# Fitting a minibinder to the ATP synthase epsilon chain

How does a small helical protein hold on to a surface made of strands and loops? On the ATP synthase epsilon chain from Helicobacter, the site mixes aliphatic side chains with aromatic rings and a few charges. A binder has to shield the oily groups from water while leaving the polar ones either solvated or paired.

All structures and outcomes here are computed predictions, and none is an experimental measurement.

The target sequence is: MEEMKVNITTPEGTIFDQEATSVTLPGIDGEFGVQYNHCDLVTLLKGGVIEIIKNDGAVELVAIDWGYAKVNAHSVDILAHGASALCGDVAQNLAKAKELLQKASMDNIGIASALYKLDKSANKA

The starting minibinder, 67 residues long, is: SLSPEERDRRLAEFLHRGLRRFAEEHPGASREELERRMEFLILILRREGVDDWESYRREFRAFIRRQ

Structure prediction before any mutation:
Amino acid sequence: MEEMKVNITTPEGTIFDQEATSVTLPGIDGEFGVQYNHCDLVTLLKGGVIEIIKNDGAVELVAIDWGYAKVNAHSVDILAHGASALCGDVAQNLAKAKELLQKASMDNIGIASALYKLDKSANKA
Amino acid sequence: SLSPEERDRRLAEFLHRGLRRFAEEHPGASREELERRMEFLILILRREGVDDWESYRREFRAFIRRQ
């Protein structure tokens, strides 16, 4: 299967830098998915959760408050203003992700959807 | 394909529309909040290699001052 490179950075450093089969992004005009060989685009991202399906099928979530994405056929490059990956100490990182999302300029429905995804992922771990 | 200057201009215009949209959606946002958002958009321009990012920064700041 052809794979794409996903890079998520903040001004302070790299949050995620691995290959993936699928990424779902909280675009400013609506949530959208990216797979290998997607058309070129740039967009702004609103507060929400980036969902990454890695090549082994494992799912990783990264909460962001807002950002910018550049997509081409082989890669997805994301610069987020603030970000929290849900890995390592899951309980602590879940709390940080929830705090980040609540401070993002999101409507109540968007916040509830993002929190649901985070809680669902934490329970499966 | 587009010249580097035209590509830079299109990106800057896209980000300016993003700043305008944010201001419209958040009419209570302080000037400080708008400037913080502007500075991140300028970081995008710098990371994308837009050499004249300072010119665009002046344009974005002028927009903020009118808000």

The binder meets the site mainly through its first two helices. Each variant makes one replacement in the incumbent, the best design so far, and is compared with it.

## The phenylalanines of helices 1 and 2

Does F40N leave binding unchanged? No, predicted binding falls sharply. The binder's Phe40, on helix 2, lies against the target's Pro11, Trp66, Gly67, Leu79, Ala80 and His81. With asparagine there, the binder cannot be placed with confidence. A small polar amide is probably a poor substitute for a ring covering this largely nonpolar patch.

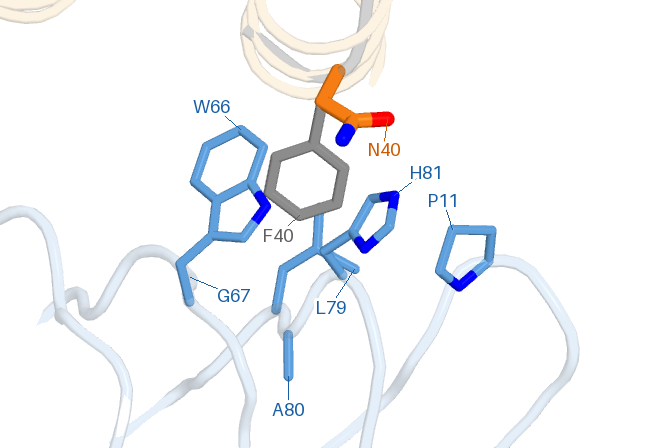
F40N laid onto the earlier design's pose, with the old side chain gray, the new one orange, and target residues including Pro11, Trp66 and Leu79 blue. Dashes in these pictures mark polar contacts in a single prediction; some don't hold up in repeat predictions, and the text doesn't count them.

Relative to the incumbent, is the F14D variant a tighter or a looser binder? Much looser, by prediction. Phe14 on binder helix 1 covers the target's Val42, Thr43 and Leu44, whereas aspartate only grazes Leu44. The binder's Leu43 also loses contact with target Pro11. Lost packing and a charge beside a greasy strand are the likely costs.

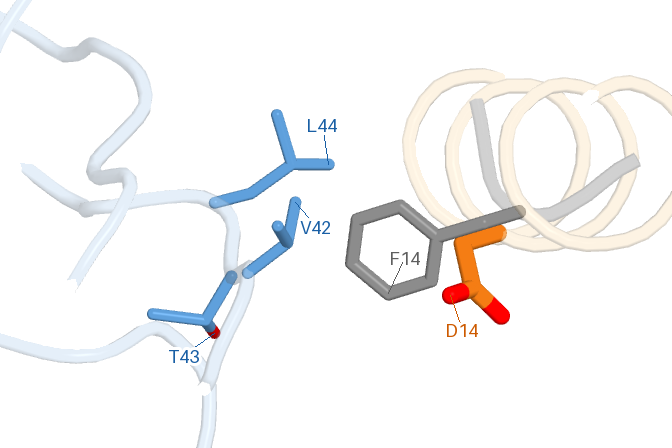
F14D beside the target's Val42, Thr43 and Leu44.

Is F40W positive, negative or null for affinity? Strongly negative, the prediction says. Tryptophan keeps the aromatic character of the binder's Phe40, yet no reliable pose emerges. Together with the asparagine result, this suggests that the patch around target Gly67 and Leu79 selects for size and shape as well as hydrophobicity.

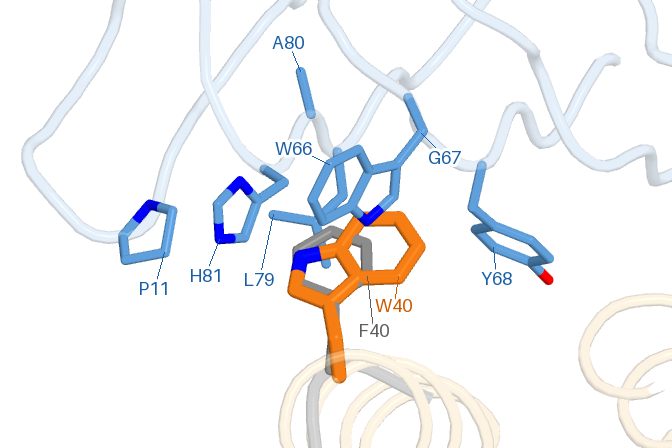
F40W among target residues including Trp66, Gly67, Leu79 and His81.

## Helix 2 opposite the target's Tyr68

Does the I44V variant gain or lose affinity? It gains predicted affinity and becomes the incumbent. Valine is one carbon smaller than isoleucine and still rests on target Tyr68. Elsewhere, the binder's Leu15 now reaches Tyr68, while its Phe40 gives up target Pro11. The trimmed side chain may let both helices settle more comfortably around the tyrosine.

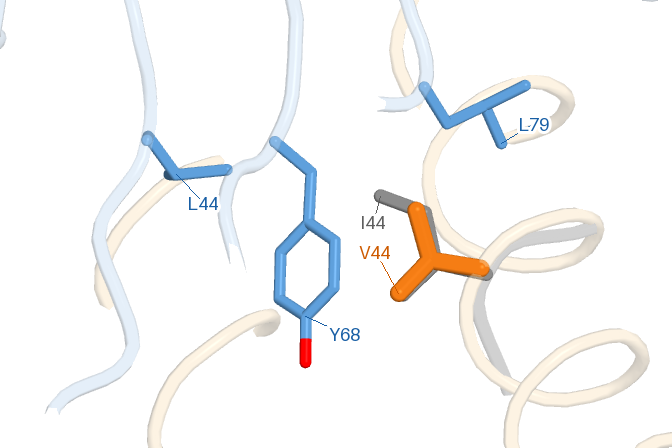
I44V with the target's Leu44, Tyr68 and Leu79.

Does V44A make the binder hold the target better? No, it is predicted to bind far worse. Alanine touches target Tyr68 just as valine does, so the contacts alone do not explain the drop. A lone methyl group may leave too much space unfilled.

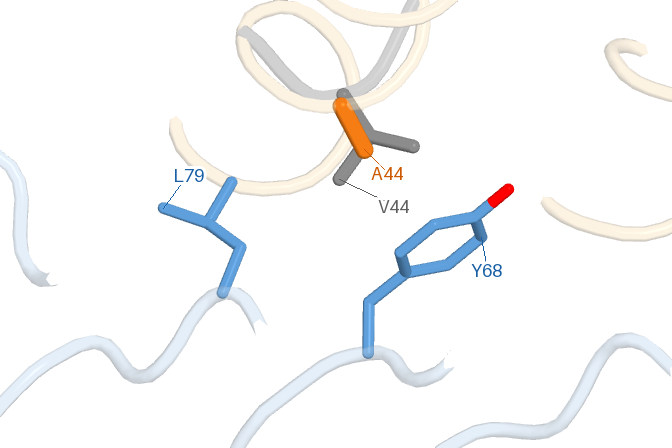
V44A next to the target's Tyr68 and Leu79.

Is binding the same after V44F? No, modelled binding drops steeply. Where the binder's Val44 sits against target Tyr68, phenylalanine leaves the complex without a trustworthy arrangement. Crowding is a plausible cause: with alanine, isoleucine and phenylalanine all behind valine, this position seems to have a narrow preference for size.

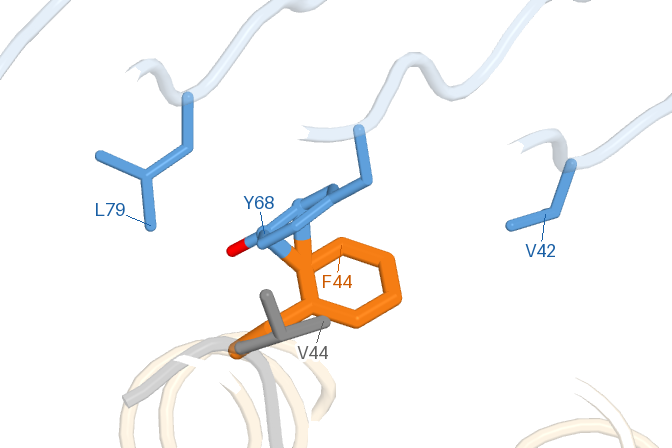
V44F near the target's Val42, Tyr68 and Leu79.

## The binder's loop and the rim near target Trp66

Is the R37K variant tighter or looser than the incumbent? It is computed to be looser. On binder helix 2, both arginine and lysine lean on target Trp66, and both are positively charged. The contacts do not separate them, although arginine's flat guanidinium group may suit an indole ring better than lysine's compact tip.

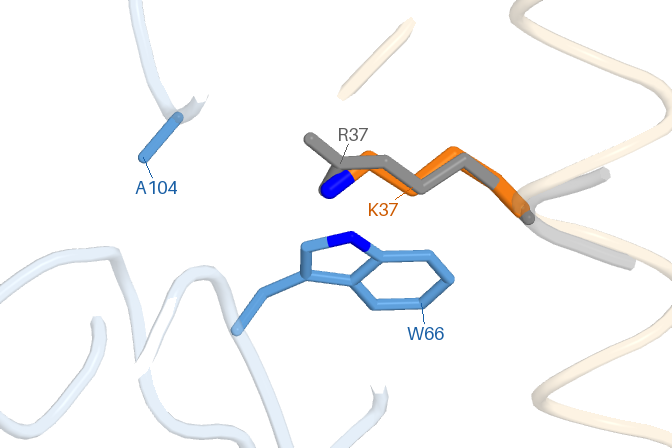
R37K with the target's Trp66 and Ala104.

Should H26N be rated positive, negative or null? Most likely null, as predicted affinity hardly moves. In the incumbent, the binder's loop residue His26 touches target Met106, while asparagine finds no lasting partner. That peripheral contact appears to contribute little. The incumbent stays, keeping His26.

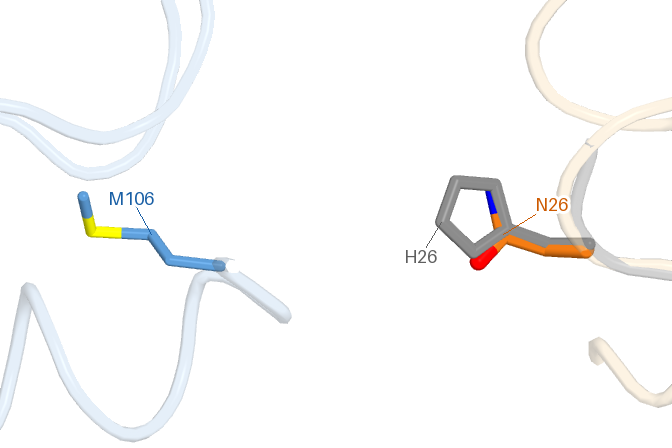
H26N and the target's Met106.

Is affinity gained or lost with R36M? Neither; expected affinity is about the same. Arg36 on binder helix 2 only brushes the target's Trp66 and His81, and methionine settles against His81. This closer contact at the rim brings no evident benefit, and the replacement is not carried forward.

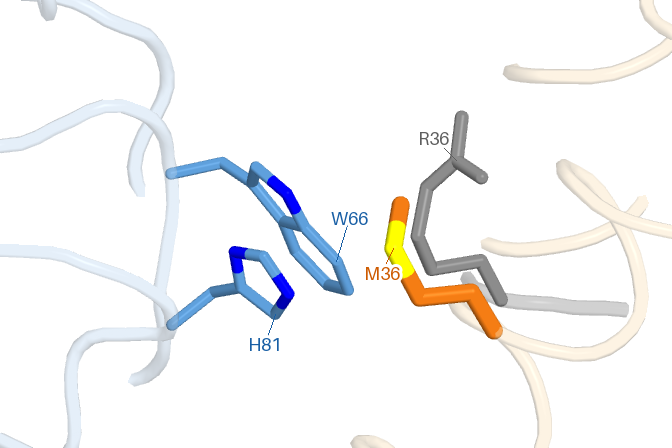
R36M beside the target's Trp66 and His81.

## Around the target's Leu44 and Tyr68

Does L15I improve binding? No, computed binding is much weaker. Leu15 on binder helix 1 lies against target Tyr68, but isoleucine loses that contact and merely skims target Leu44. The two side chains are isomers, so shape is the likely cause: branching next to the backbone puts the bulk in a different place.

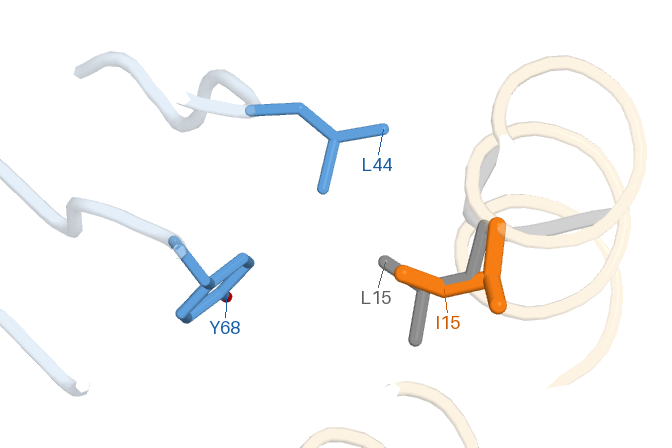
L15I with the target's Leu44 and Tyr68.

Does L41I leave binding as it is? No, predicted binding goes down a long way. The incumbent's Leu41, on helix 2, has only a glancing contact with target Leu44, and isoleucine has no steady one. The binder's Glu48 meanwhile loses its hydrogen bond to target Tyr68 and its packing against target Lys70. Leu41 may therefore help position the helix for other residues.

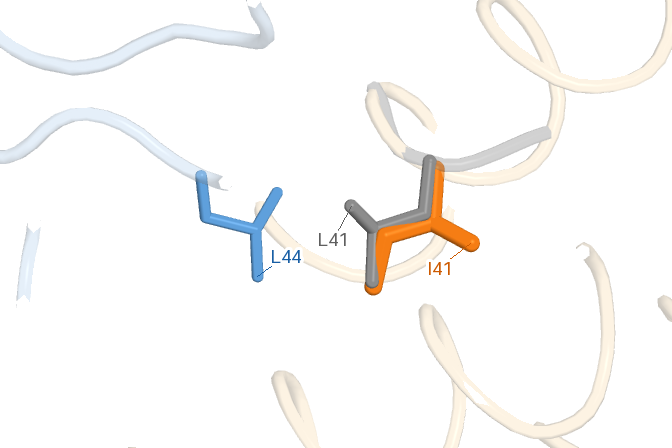
L41I near the target's Leu44.

Compared with the incumbent, does F14M bind more tightly or more loosely? Neither; modelled affinity roughly matches. Methionine keeps the target's Val42 and Thr43 and trades Leu44 for Tyr68, while the binder's Leu15 makes the opposite trade and its His26 picks up target Ser105. Unlike aspartate, a flexible nonpolar chain can apparently stand in for the ring. The incumbent retains Phe14.

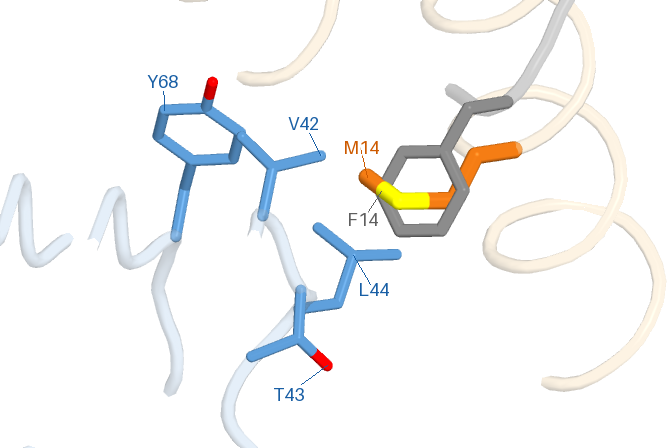
F14M among the target's Val42, Thr43, Leu44 and Tyr68.

Does L15K count as positive, negative or null for affinity? Negative, and by a wide predicted margin. The binder's Leu15 offers target Tyr68 a nonpolar surface, and lysine there yields no dependable pose. Burying a charged amine without a partner would be costly, which may account for the result.

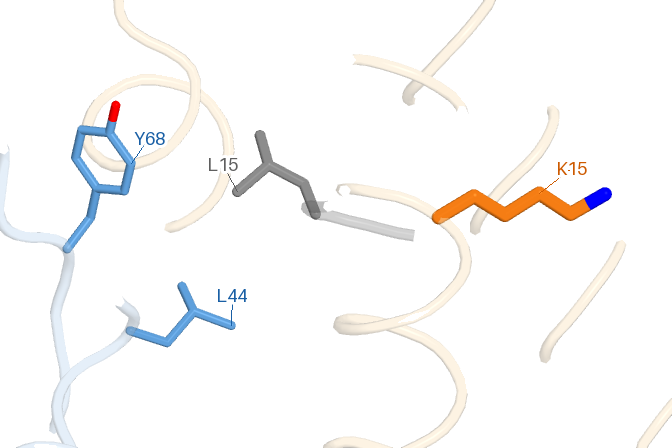
L15K laid onto the earlier design's pose, with the target's Leu44 and Tyr68.

## The target's Pro11, Leu79 and Trp66 surfaces

Does the L43W variant gain or lose affinity for the target? It is predicted to gain, and it becomes the incumbent with Val44 retained. Leu43 on binder helix 2 touches the target's Pro11 and Leu79; tryptophan keeps both and extends over Thr9 and Thr10. The binder's Val44 also reaches target Leu79, though its Glu48 loses the hydrogen bond to target Tyr68. The broader packing probably outweighs that loss.

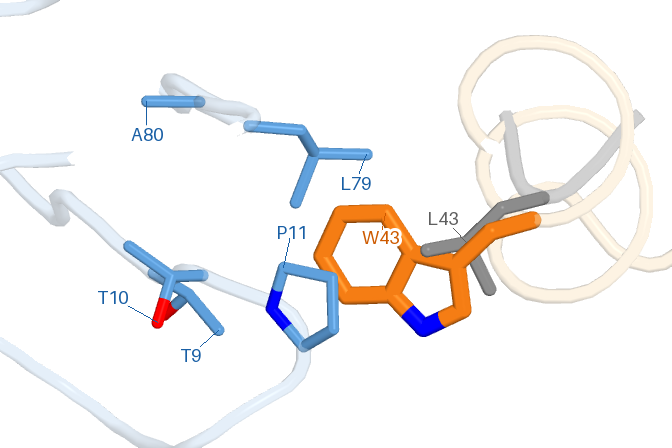
L43W with the target's Thr9, Thr10, Pro11, Leu79 and Ala80.

Does G18F make for better binding? No, it is expected to bind much worse. Gly18 on binder helix 1 scarcely meets target Leu44, whereas phenylalanine contacts the target's Ile28, Leu44 and Trp66, and binder Phe40 regains target Pro11. However, the binder's Phe14 loses target Val42, its Leu15 loses target Tyr68, and its Arg21 loses a hydrogen bond to the backbone of target Ile28. The ring seems to wedge helix 1 out of position.

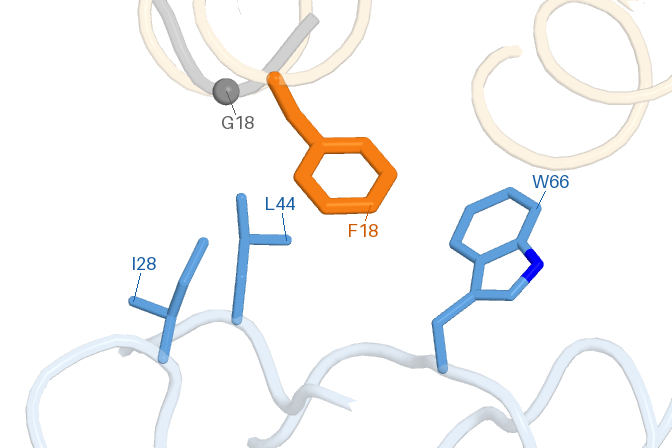
G18F among the target's Ile28, Leu44 and Trp66.

Is binding unaffected by R37W? No, it falls heavily in the prediction. The binder's Arg37 rests on target Trp66, and tryptophan keeps that partner while adding the target's Asp65 and His81, so the contacts do not explain the loss. Since lysine costs less, a positive charge or a slender side chain may matter here.

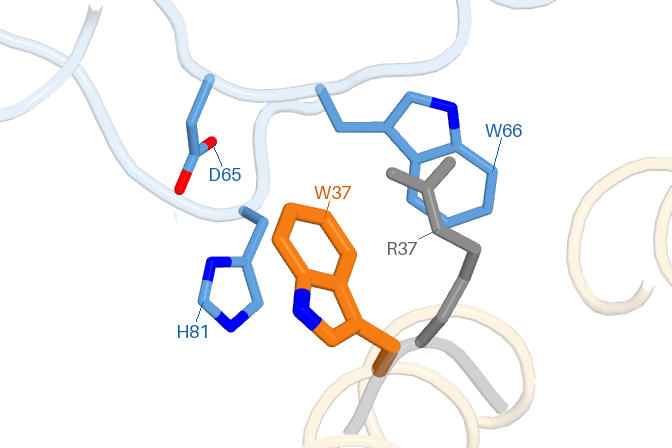
R37W beside the target's Asp65, Trp66 and His81.

Against the incumbent, is W43N tighter or looser? Far looser, as modelled. The binder's Trp43 spans the target's Thr9, Thr10, Pro11 and Leu79, but with asparagine the binder's placement becomes uncertain. The order of tryptophan, then leucine, then asparagine suggests that this patch rewards broad nonpolar cover.

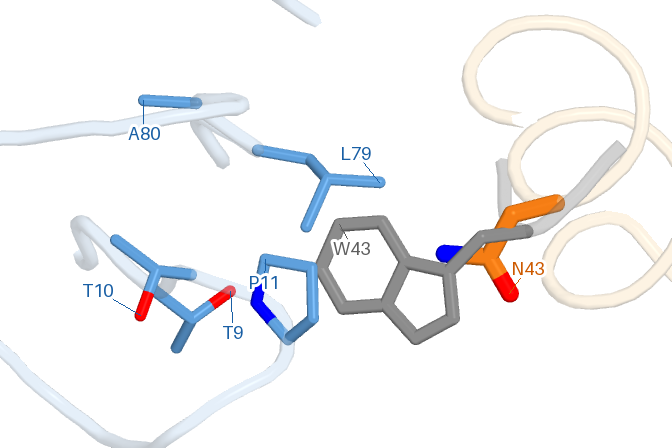
W43N with target residues including Thr9, Thr10, Pro11 and Leu79.

Does R47M help the binder bind? No, predicted binding stays about the same. Arginine and methionine at this helix 2 position both lie against target Leu79, which suggests that the contact depends on arginine's aliphatic stem more than its charge. The incumbent keeps Arg47.

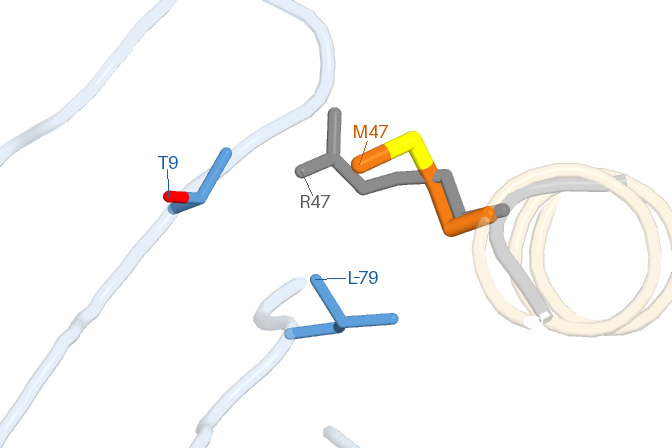
R47M near the target's Thr9 and Leu79.

## The interface as a whole

The best design overall carries L43W/I44V. It is predicted to bind better than the starting design, and its interface is modelled with confidence.

Its sequence is: SLSPEERDRRLAEFLHRGLRRFAEEHPGASREELERRMEFLIWVLRREGVDDWESYRREFRAFIRRQ

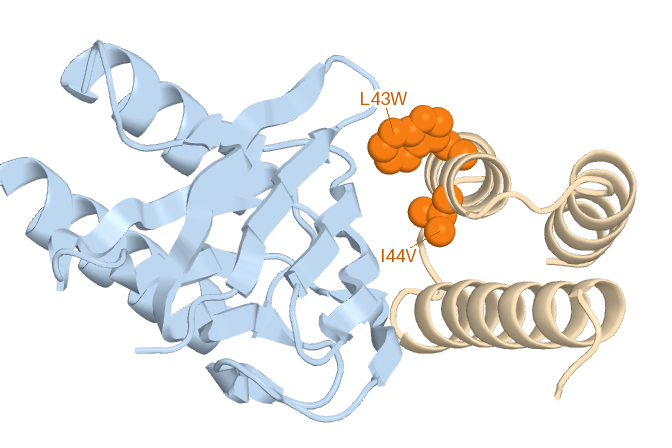
The whole final complex, with the target pale blue, the binder pale orange and the L43W/I44V side chains as orange spheres.

What does this target want from a binder? On helix 2, the predictions favor nonpolar side chains of particular sizes: phenylalanine at 40 for the patch around target Trp66 and Gly67, a broad tryptophan at 43 over target Thr9 to Pro11, and a compact valine at 44 against target Tyr68 and Leu79. They also favor arginine at 37, beside target Trp66, and leucine at 41 despite its slight direct contact.

On helix 1, they favor phenylalanine or methionine at 14, leucine at 15, and glycine over a bulky ring at 18. The binder's Arg21 and Glu48 form modelled salt bridges with the target's Asp29 and Lys70, respectively, though no variant replaces either. Binder positions 26, 36 and 47 each tolerate the one replacement tried.

The predictions argue against putting polar or charged groups at binder positions 14, 15, 40 and 43, swapping leucine for isoleucine at 15 or 41, and shrinking 44 to alanine. They also argue against adding bulk indiscriminately: a larger ring suits position 43, but the rings introduced at 18, 37, 40 and 44 are all predicted to weaken binding greatly.